Researcher: The target is a transcription factor zinc-finger domain-containing protein from Bacillota, possibly just one domain of it.

Target sequence: MVFCPFCEGQGLICKADIVGKNIQIYICEECDSMWKTPKIEKENCYGFGDFMKEIGLKGLWSELQNVERL

Starting nanobody: QVQLVESGGGLVQAGGSLRLSCAASRRIFVSHNMAWFRQAPGKEREFVAKISSRYGTTTYGDSVKGRFTISRDKGKNTVYLQMDSLKPEDTAVYYCAASGAFSSSTEEEYFKYWGQGTQVTVSS

Co-folded model of the target and the binder:
Amino acid sequence: MVFCPFCEGQGLICKADIVGKNIQIYICEECDSMWKTPKIEKENCYGFGDFMKEIGLKGLWSELQNVERL
Amino acid sequence: QVQLVESGGGLVQAGGSLRLSCAASRRIFVSHNMAWFRQAPGKEREFVAKISSRYGTTTYGDSVKGRFTISRDKGKNTVYLQMDSLKPEDTAVYYCAASGAFSSSTEEEYFKYWGQGTQVTVSS
């Protein structure tokens, strides 16, 4: 298990694929902080919503597939 | 399942006040922005107020600005909605909701957790 650095040990990091894109992300299932690599640190975090908007999507969990906890 | 539980609803006369509470699990409270929505009969659910997880920043819907105050008690994992100067138009079911702390949206589709709602009725 990999824990989110923002959630006081309460959030778990998932690996997920973005539907309709060839992009894999790592995302906290609770706070929606996300990473482009498995190196999960506060300093290299993105906001899921902001990132998805930049690639033309809404930033909803229904836009993810193959979601699996690390 | 994560649980949000509202309380404090009831019947109040116009011009009166009520305070709603939303008890959240520790997991939700530390990782989510907390918000109130409301739905009057025959209407769509409407954003009322939000308090952000990280900074405690508050946002209000236009119809409640200056009358309603959202706040929280971190020690109790509880969010409050103080409703003052109530109008009959405020009559609705009030819902507590949570969106991930990294969400900035007030649109309901971005809120992942919802309470069951508490009825507020404002008589004229």

Modeller: All structures and outcomes here are computed predictions, not measurements, and real binding may differ.

Researcher: Numbering each chain sequentially, what comes of changing the binder's S to E at position 52, in CDR2, and S to N at position 104, in CDR3?

Modeller: Predicted affinity rises, and this design becomes the reference on which further changes are made. Position 52 has no stable contact before or after, and N104 only grazes target K53, so the contacts don't explain the gain.

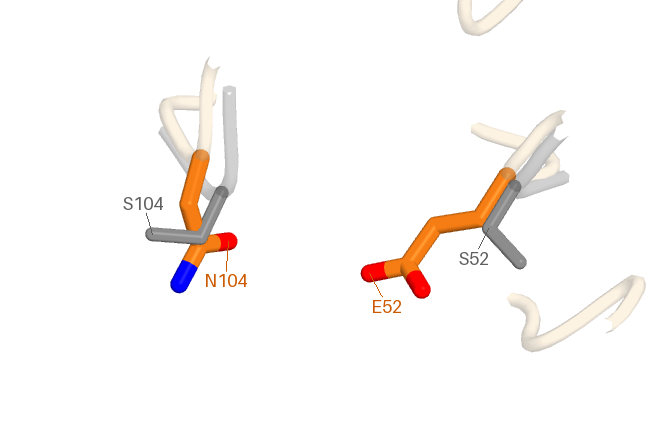
S to E at position 52 and S to N at position 104, with old side chains gray and new ones orange; target residues, blue in close-ups, are too distant to appear. In every panel, a dashed line is a polar contact in that particular model; the text counts only contacts that most of the models share.

Researcher: What about Y to W at position 110, in CDR3?

Modeller: That design is predicted to bind far worse. Y110 hydrogen-bonds to the backbone of target K58 and rests against target K58 and L60. Tryptophan yields no reliable binding pose, perhaps because its larger ring fits this loop poorly.

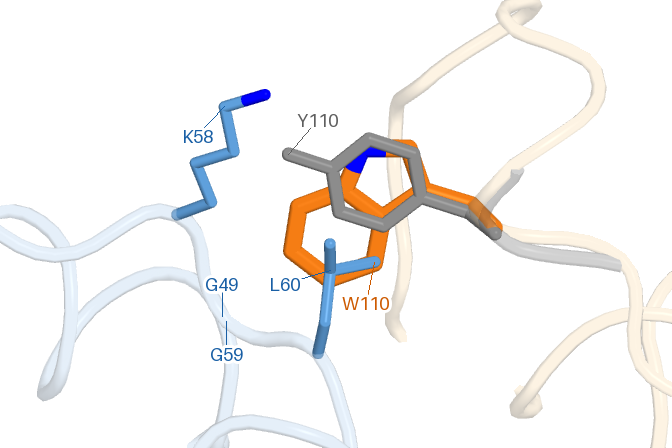
Y to W at position 110, overlaid on the reference pose beside target G49, K58, G59 and L60.

Researcher: And F to Y at position 111, next door?

Modeller: The change is computed to be favorable and joins the reference. Neither ring holds a contact with the target, but binder S31 gains packing against target C31, and binder S103 now touches and hydrogen-bonds to target D32. The benefit may be indirect, through the shape of CDR3.

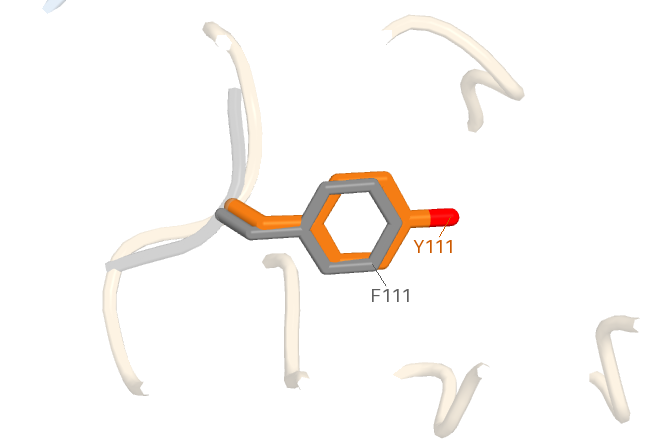
F to Y at position 111, with no target residue near enough to draw.

Researcher: How does R to W at position 26, in CDR1, fare?

Modeller: Predicted affinity falls sharply, so R26 stays. Its salt bridge with target E8 gives way to ring packing on target E8 and Q10. Binder R27 also loses target Q10, and binder V30 loses target E8 and Q10. This acidic spot seems better served by a positive charge.

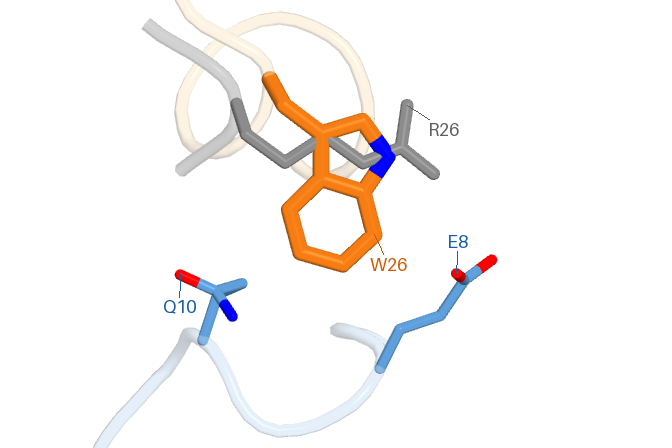
R to W at position 26, with target E8 and Q10.

Researcher: Suppose CDR3 takes S to G at position 103 and Y to W at position 113.

Modeller: This is expected to be a much weaker binder. The changes remove the hydroxyls of S103 and Y113, residues that hydrogen-bond to target D32 and E30 respectively. The design has no dependable pose, and neither change can be blamed alone.

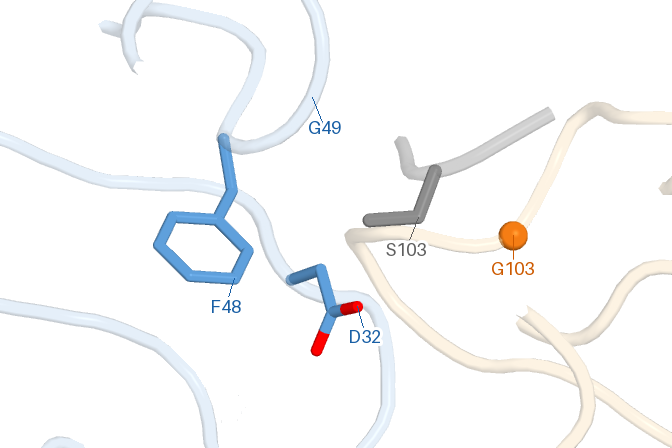
S to G at position 103, superimposed on the reference pose near target D32, F48 and G49.

Researcher: What if S to G at position 103 comes with E to Q at position 109, also in CDR3?

Modeller: Predicted affinity again falls a long way. E109 forms a salt bridge with target K58 and lies against target L60; neutral glutamine cannot keep that charge pairing. The new pose is uncertain. Glycine is a suspect common to both designs, but it is never tested alone.

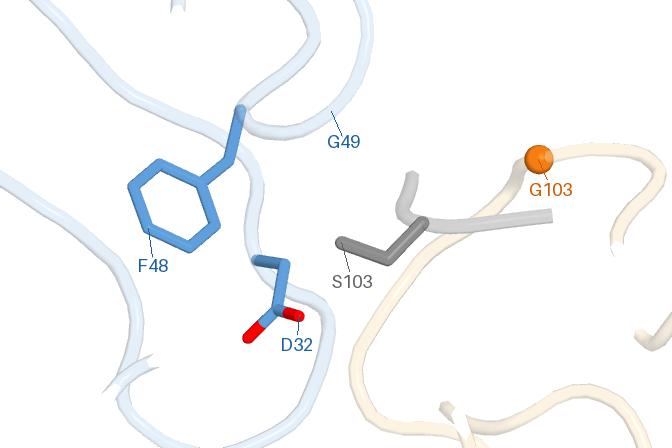
S to G at position 103, placed on the reference pose with target D32, F48 and G49.

Researcher: How about R to H at position 26 with K to I at position 112, in CDR3?

Modeller: The pair is computed to be strongly unfavorable. K112 forms a salt bridge with target D32 and hydrogen-bonds to the backbone of target E29 and E30, which an isoleucine side chain cannot do. Mostly neutral histidine is also a poor substitute for arginine opposite target E8. Lost charge is a plausible cause, though no trustworthy pose emerges.

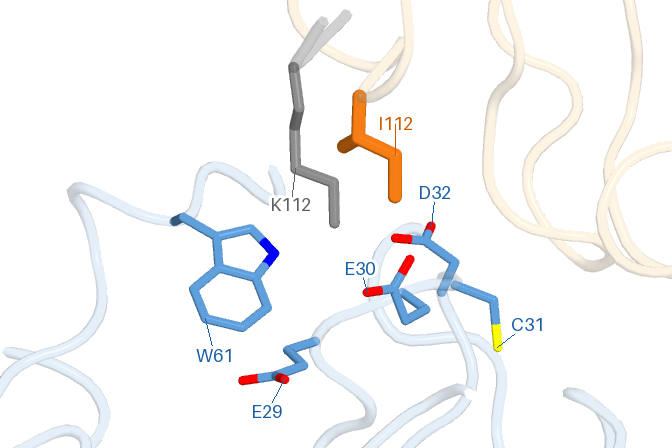
K to I at position 112, among target E29, E30, C31, D32 and W61.

Researcher: What does Y to S at position 110 do?

Modeller: It makes for a much weaker predicted binder. Tyrosine covers target K58, G59 and L60, whereas serine only brushes the latter two and loses the backbone hydrogen bond. Binder R27 and V30 lose packing too. New hydrogen bonds, from binder H32 to target E30 and binder N104 to target D50, apparently cannot compensate.

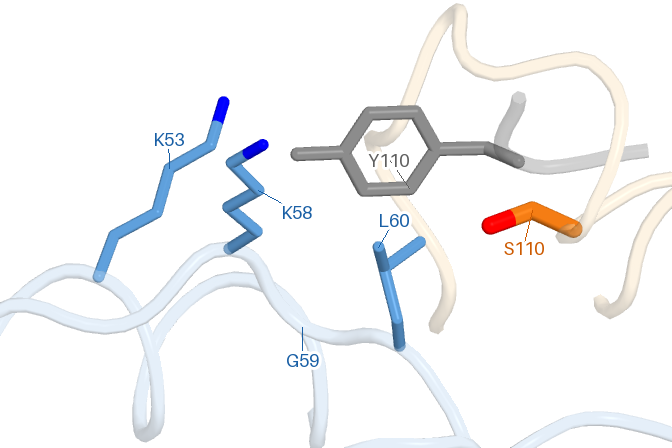
Y to S at position 110, with target K53, K58, G59 and L60.

Researcher: And S to V at position 31, in CDR1?

Modeller: Predicted affinity drops steeply. S31 nestles against target C7, E30 and C31, where a branched side chain may not fit. That remains a guess, since the valine design cannot be placed with confidence.

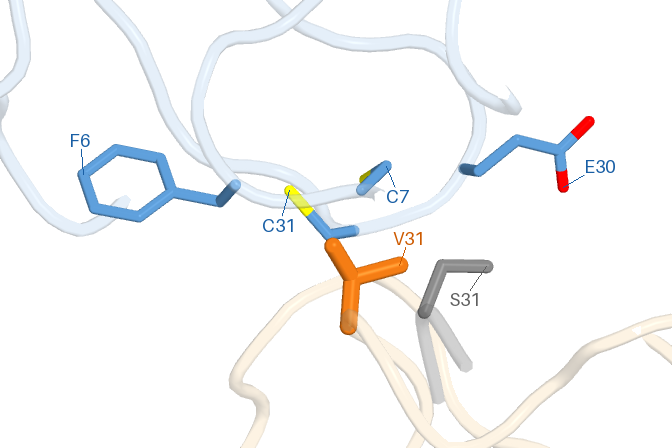
S to V at position 31, overlaid on the reference pose beside target F6, C7, E30 and C31.

Researcher: What happens with S to T at position 103 and Y to I at position 110?

Modeller: The design is predicted to bind better, and both changes enter the reference. T103 keeps the hydrogen bond to target D32 and, with its extra methyl group, also reaches target G49. I110 gives up tyrosine's hydrogen bond but retains hydrophobic contact with target L60. Binder F102 gains a backbone hydrogen bond with target F48, while binder V30 loses target Q10. The credit cannot be divided between the changes.

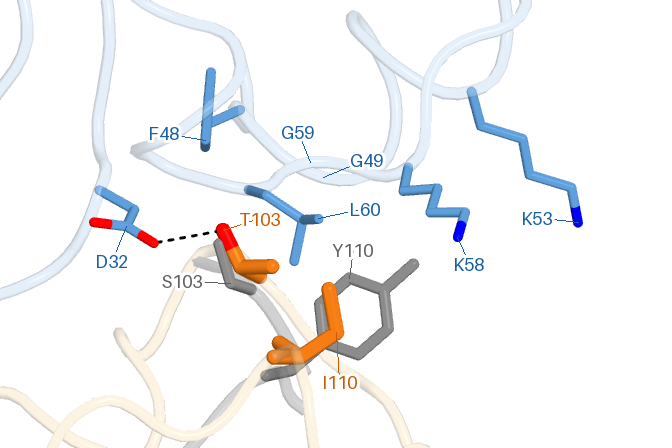
S to T at position 103 and Y to I at position 110, with target D32, F48, G49, K58 and L60.

Researcher: What about A to L at position 101, in CDR3?

Modeller: That is computed to be highly unfavorable. A101 hydrogen-bonds to target C31, backbone to backbone, which requires a close approach. Leucine's bulk may prevent this, although there is no reliable pose to confirm it.

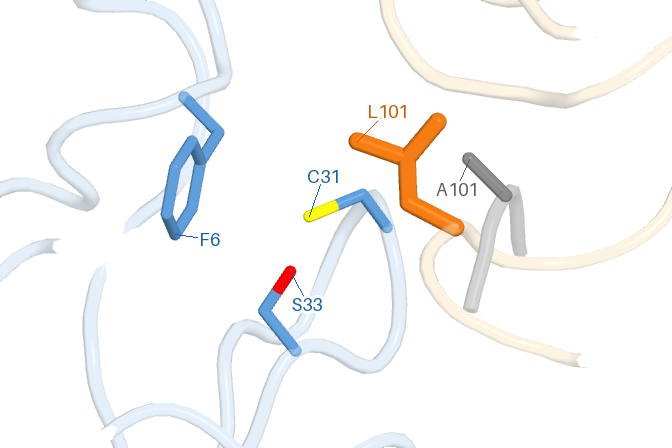
A to L at position 101, near target F6, C31 and S33.

Researcher: Take R to T at position 26 together with F to Y at position 102, in CDR3.

Modeller: Predicted affinity falls. T26 loses the salt bridge to target E8 and merely skims target Q10, while binder R27 loses its bridge to target E30. Y102 keeps the backbone bonds to target C31, F48 and G49, but trades packing on target F6 for C45. Either change could be responsible.

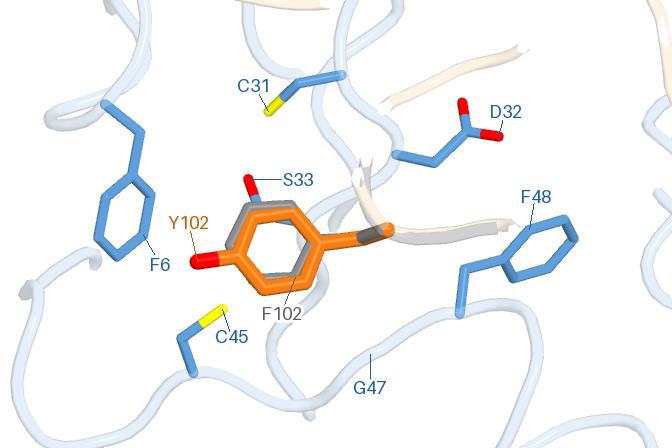
F to Y at position 102, surrounded by target F6, C31, D32, S33, C45, G47 and F48.

Researcher: And R to K at position 27, in CDR1, with E to D at position 109?

Modeller: This design is predicted to bind far worse. K27 still forms a salt bridge with target E30, and D109 still pairs with target K58 and touches target L60. Only position 27's packing against target Q10 disappears, which hardly explains so large a drop. Preserving the charges is evidently not enough.

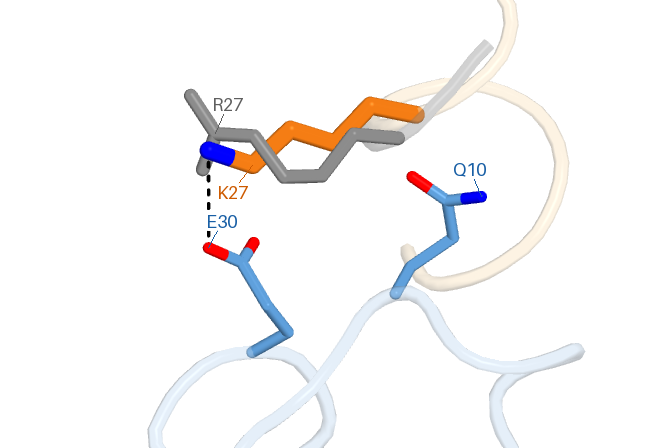
R to K at position 27, beside target Q10 and E30.

Researcher: How does T to Q at position 103 turn out?

Modeller: A weaker binder is expected. Glutamine keeps the hydrogen bond to target D32 and adds one to the backbone of target G59, but leaves target G49. Binder F102 loses its backbone bonds to target F48 and G49, and binder I110 loses target L60. The longer side chain may displace CDR3.

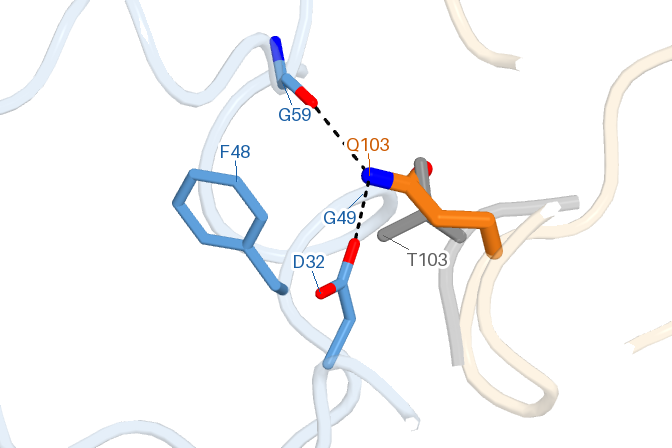
T to Q at position 103, with target D32, F48, G49 and G59.

Researcher: What of V to T at position 30, in CDR1, plus I to F at position 110?

Modeller: Together they are computed to be unfavorable. V30 rests against target E8, whereas the more polar threonine only grazes target C7, E8 and Q10. F110 spreads beyond target L60 to K58 and G59, but binder T103 loses target G49. The wider contact may not offset those losses, though neither change is isolated.

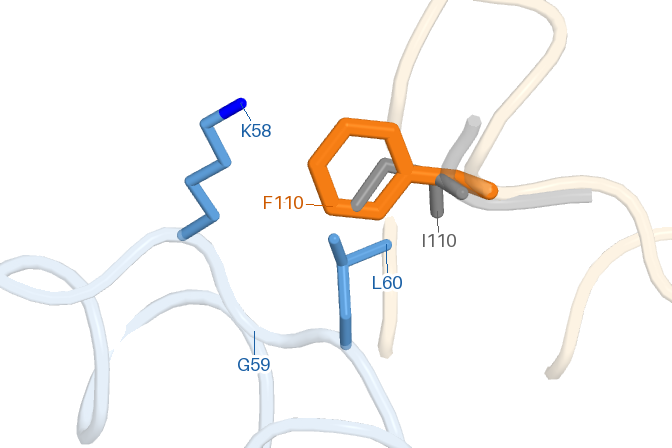
I to F at position 110, alongside target K58, G59 and L60.

Researcher: And G to A at position 100, in CDR3?

Modeller: Predicted affinity falls. Glycine lightly touches target E30, C31 and D32, while alanine sits against the latter two. However, binder K112 loses its hydrogen bonds to the backbone of target E29 and E30, and binder E109 slips off target L60. Even a methyl group here may shift the loop.

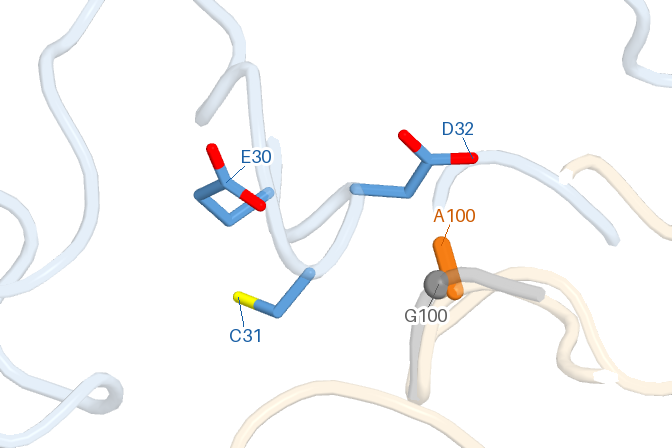
G to A at position 100, next to target E30, C31 and D32.

Researcher: Which design is best overall?

Modeller: The one carrying E52, T103, N104, I110 and Y111. It is predicted to bind far better than the start, with moderate confidence in the modelled interface.

Its sequence: QVQLVESGGGLVQAGGSLRLSCAASRRIFVSHNMAWFRQAPGKEREFVAKIESRYGTTTYGDSVKGRFTISRDKGKNTVYLQMDSLKPEDTAVYYCAASGAFTNSTEEEIYKYWGQGTQVTVSS

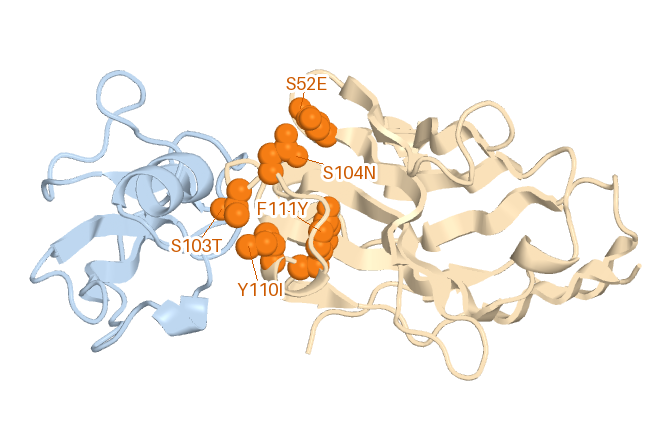
The whole final complex, with the target pale blue, the binder pale orange and side chains that differ from the start as orange spheres.

Researcher: What does this target want from a binder?

Modeller: The predictions favor positive charges facing its acidic residues: binder R26 at target E8, binder R27 at target E30 and binder K112 at target D32. Binder H32 and Y113 add hydrogen bonds to target E30, and binder E109 pairs with target K58.

In CDR3, they favor A101 and F102 bonding backbone to backbone with the target, and the phenylalanine lying against target F6 and the D32–S33 strand. A short hydroxyl side chain at binder position 103 and a medium hydrophobic one at 110, facing target L60, do best as a pair. Tyrosine is preferred at binder position 111 despite lacking a steady contact.

They disfavor extra bulk at binder positions 31, 100 and 101, glutamine at 103, and serine or tryptophan at 110. Every design that replaces a salt-bridging residue is predicted to bind worse, even with charge preserved, although most of that evidence comes from paired changes.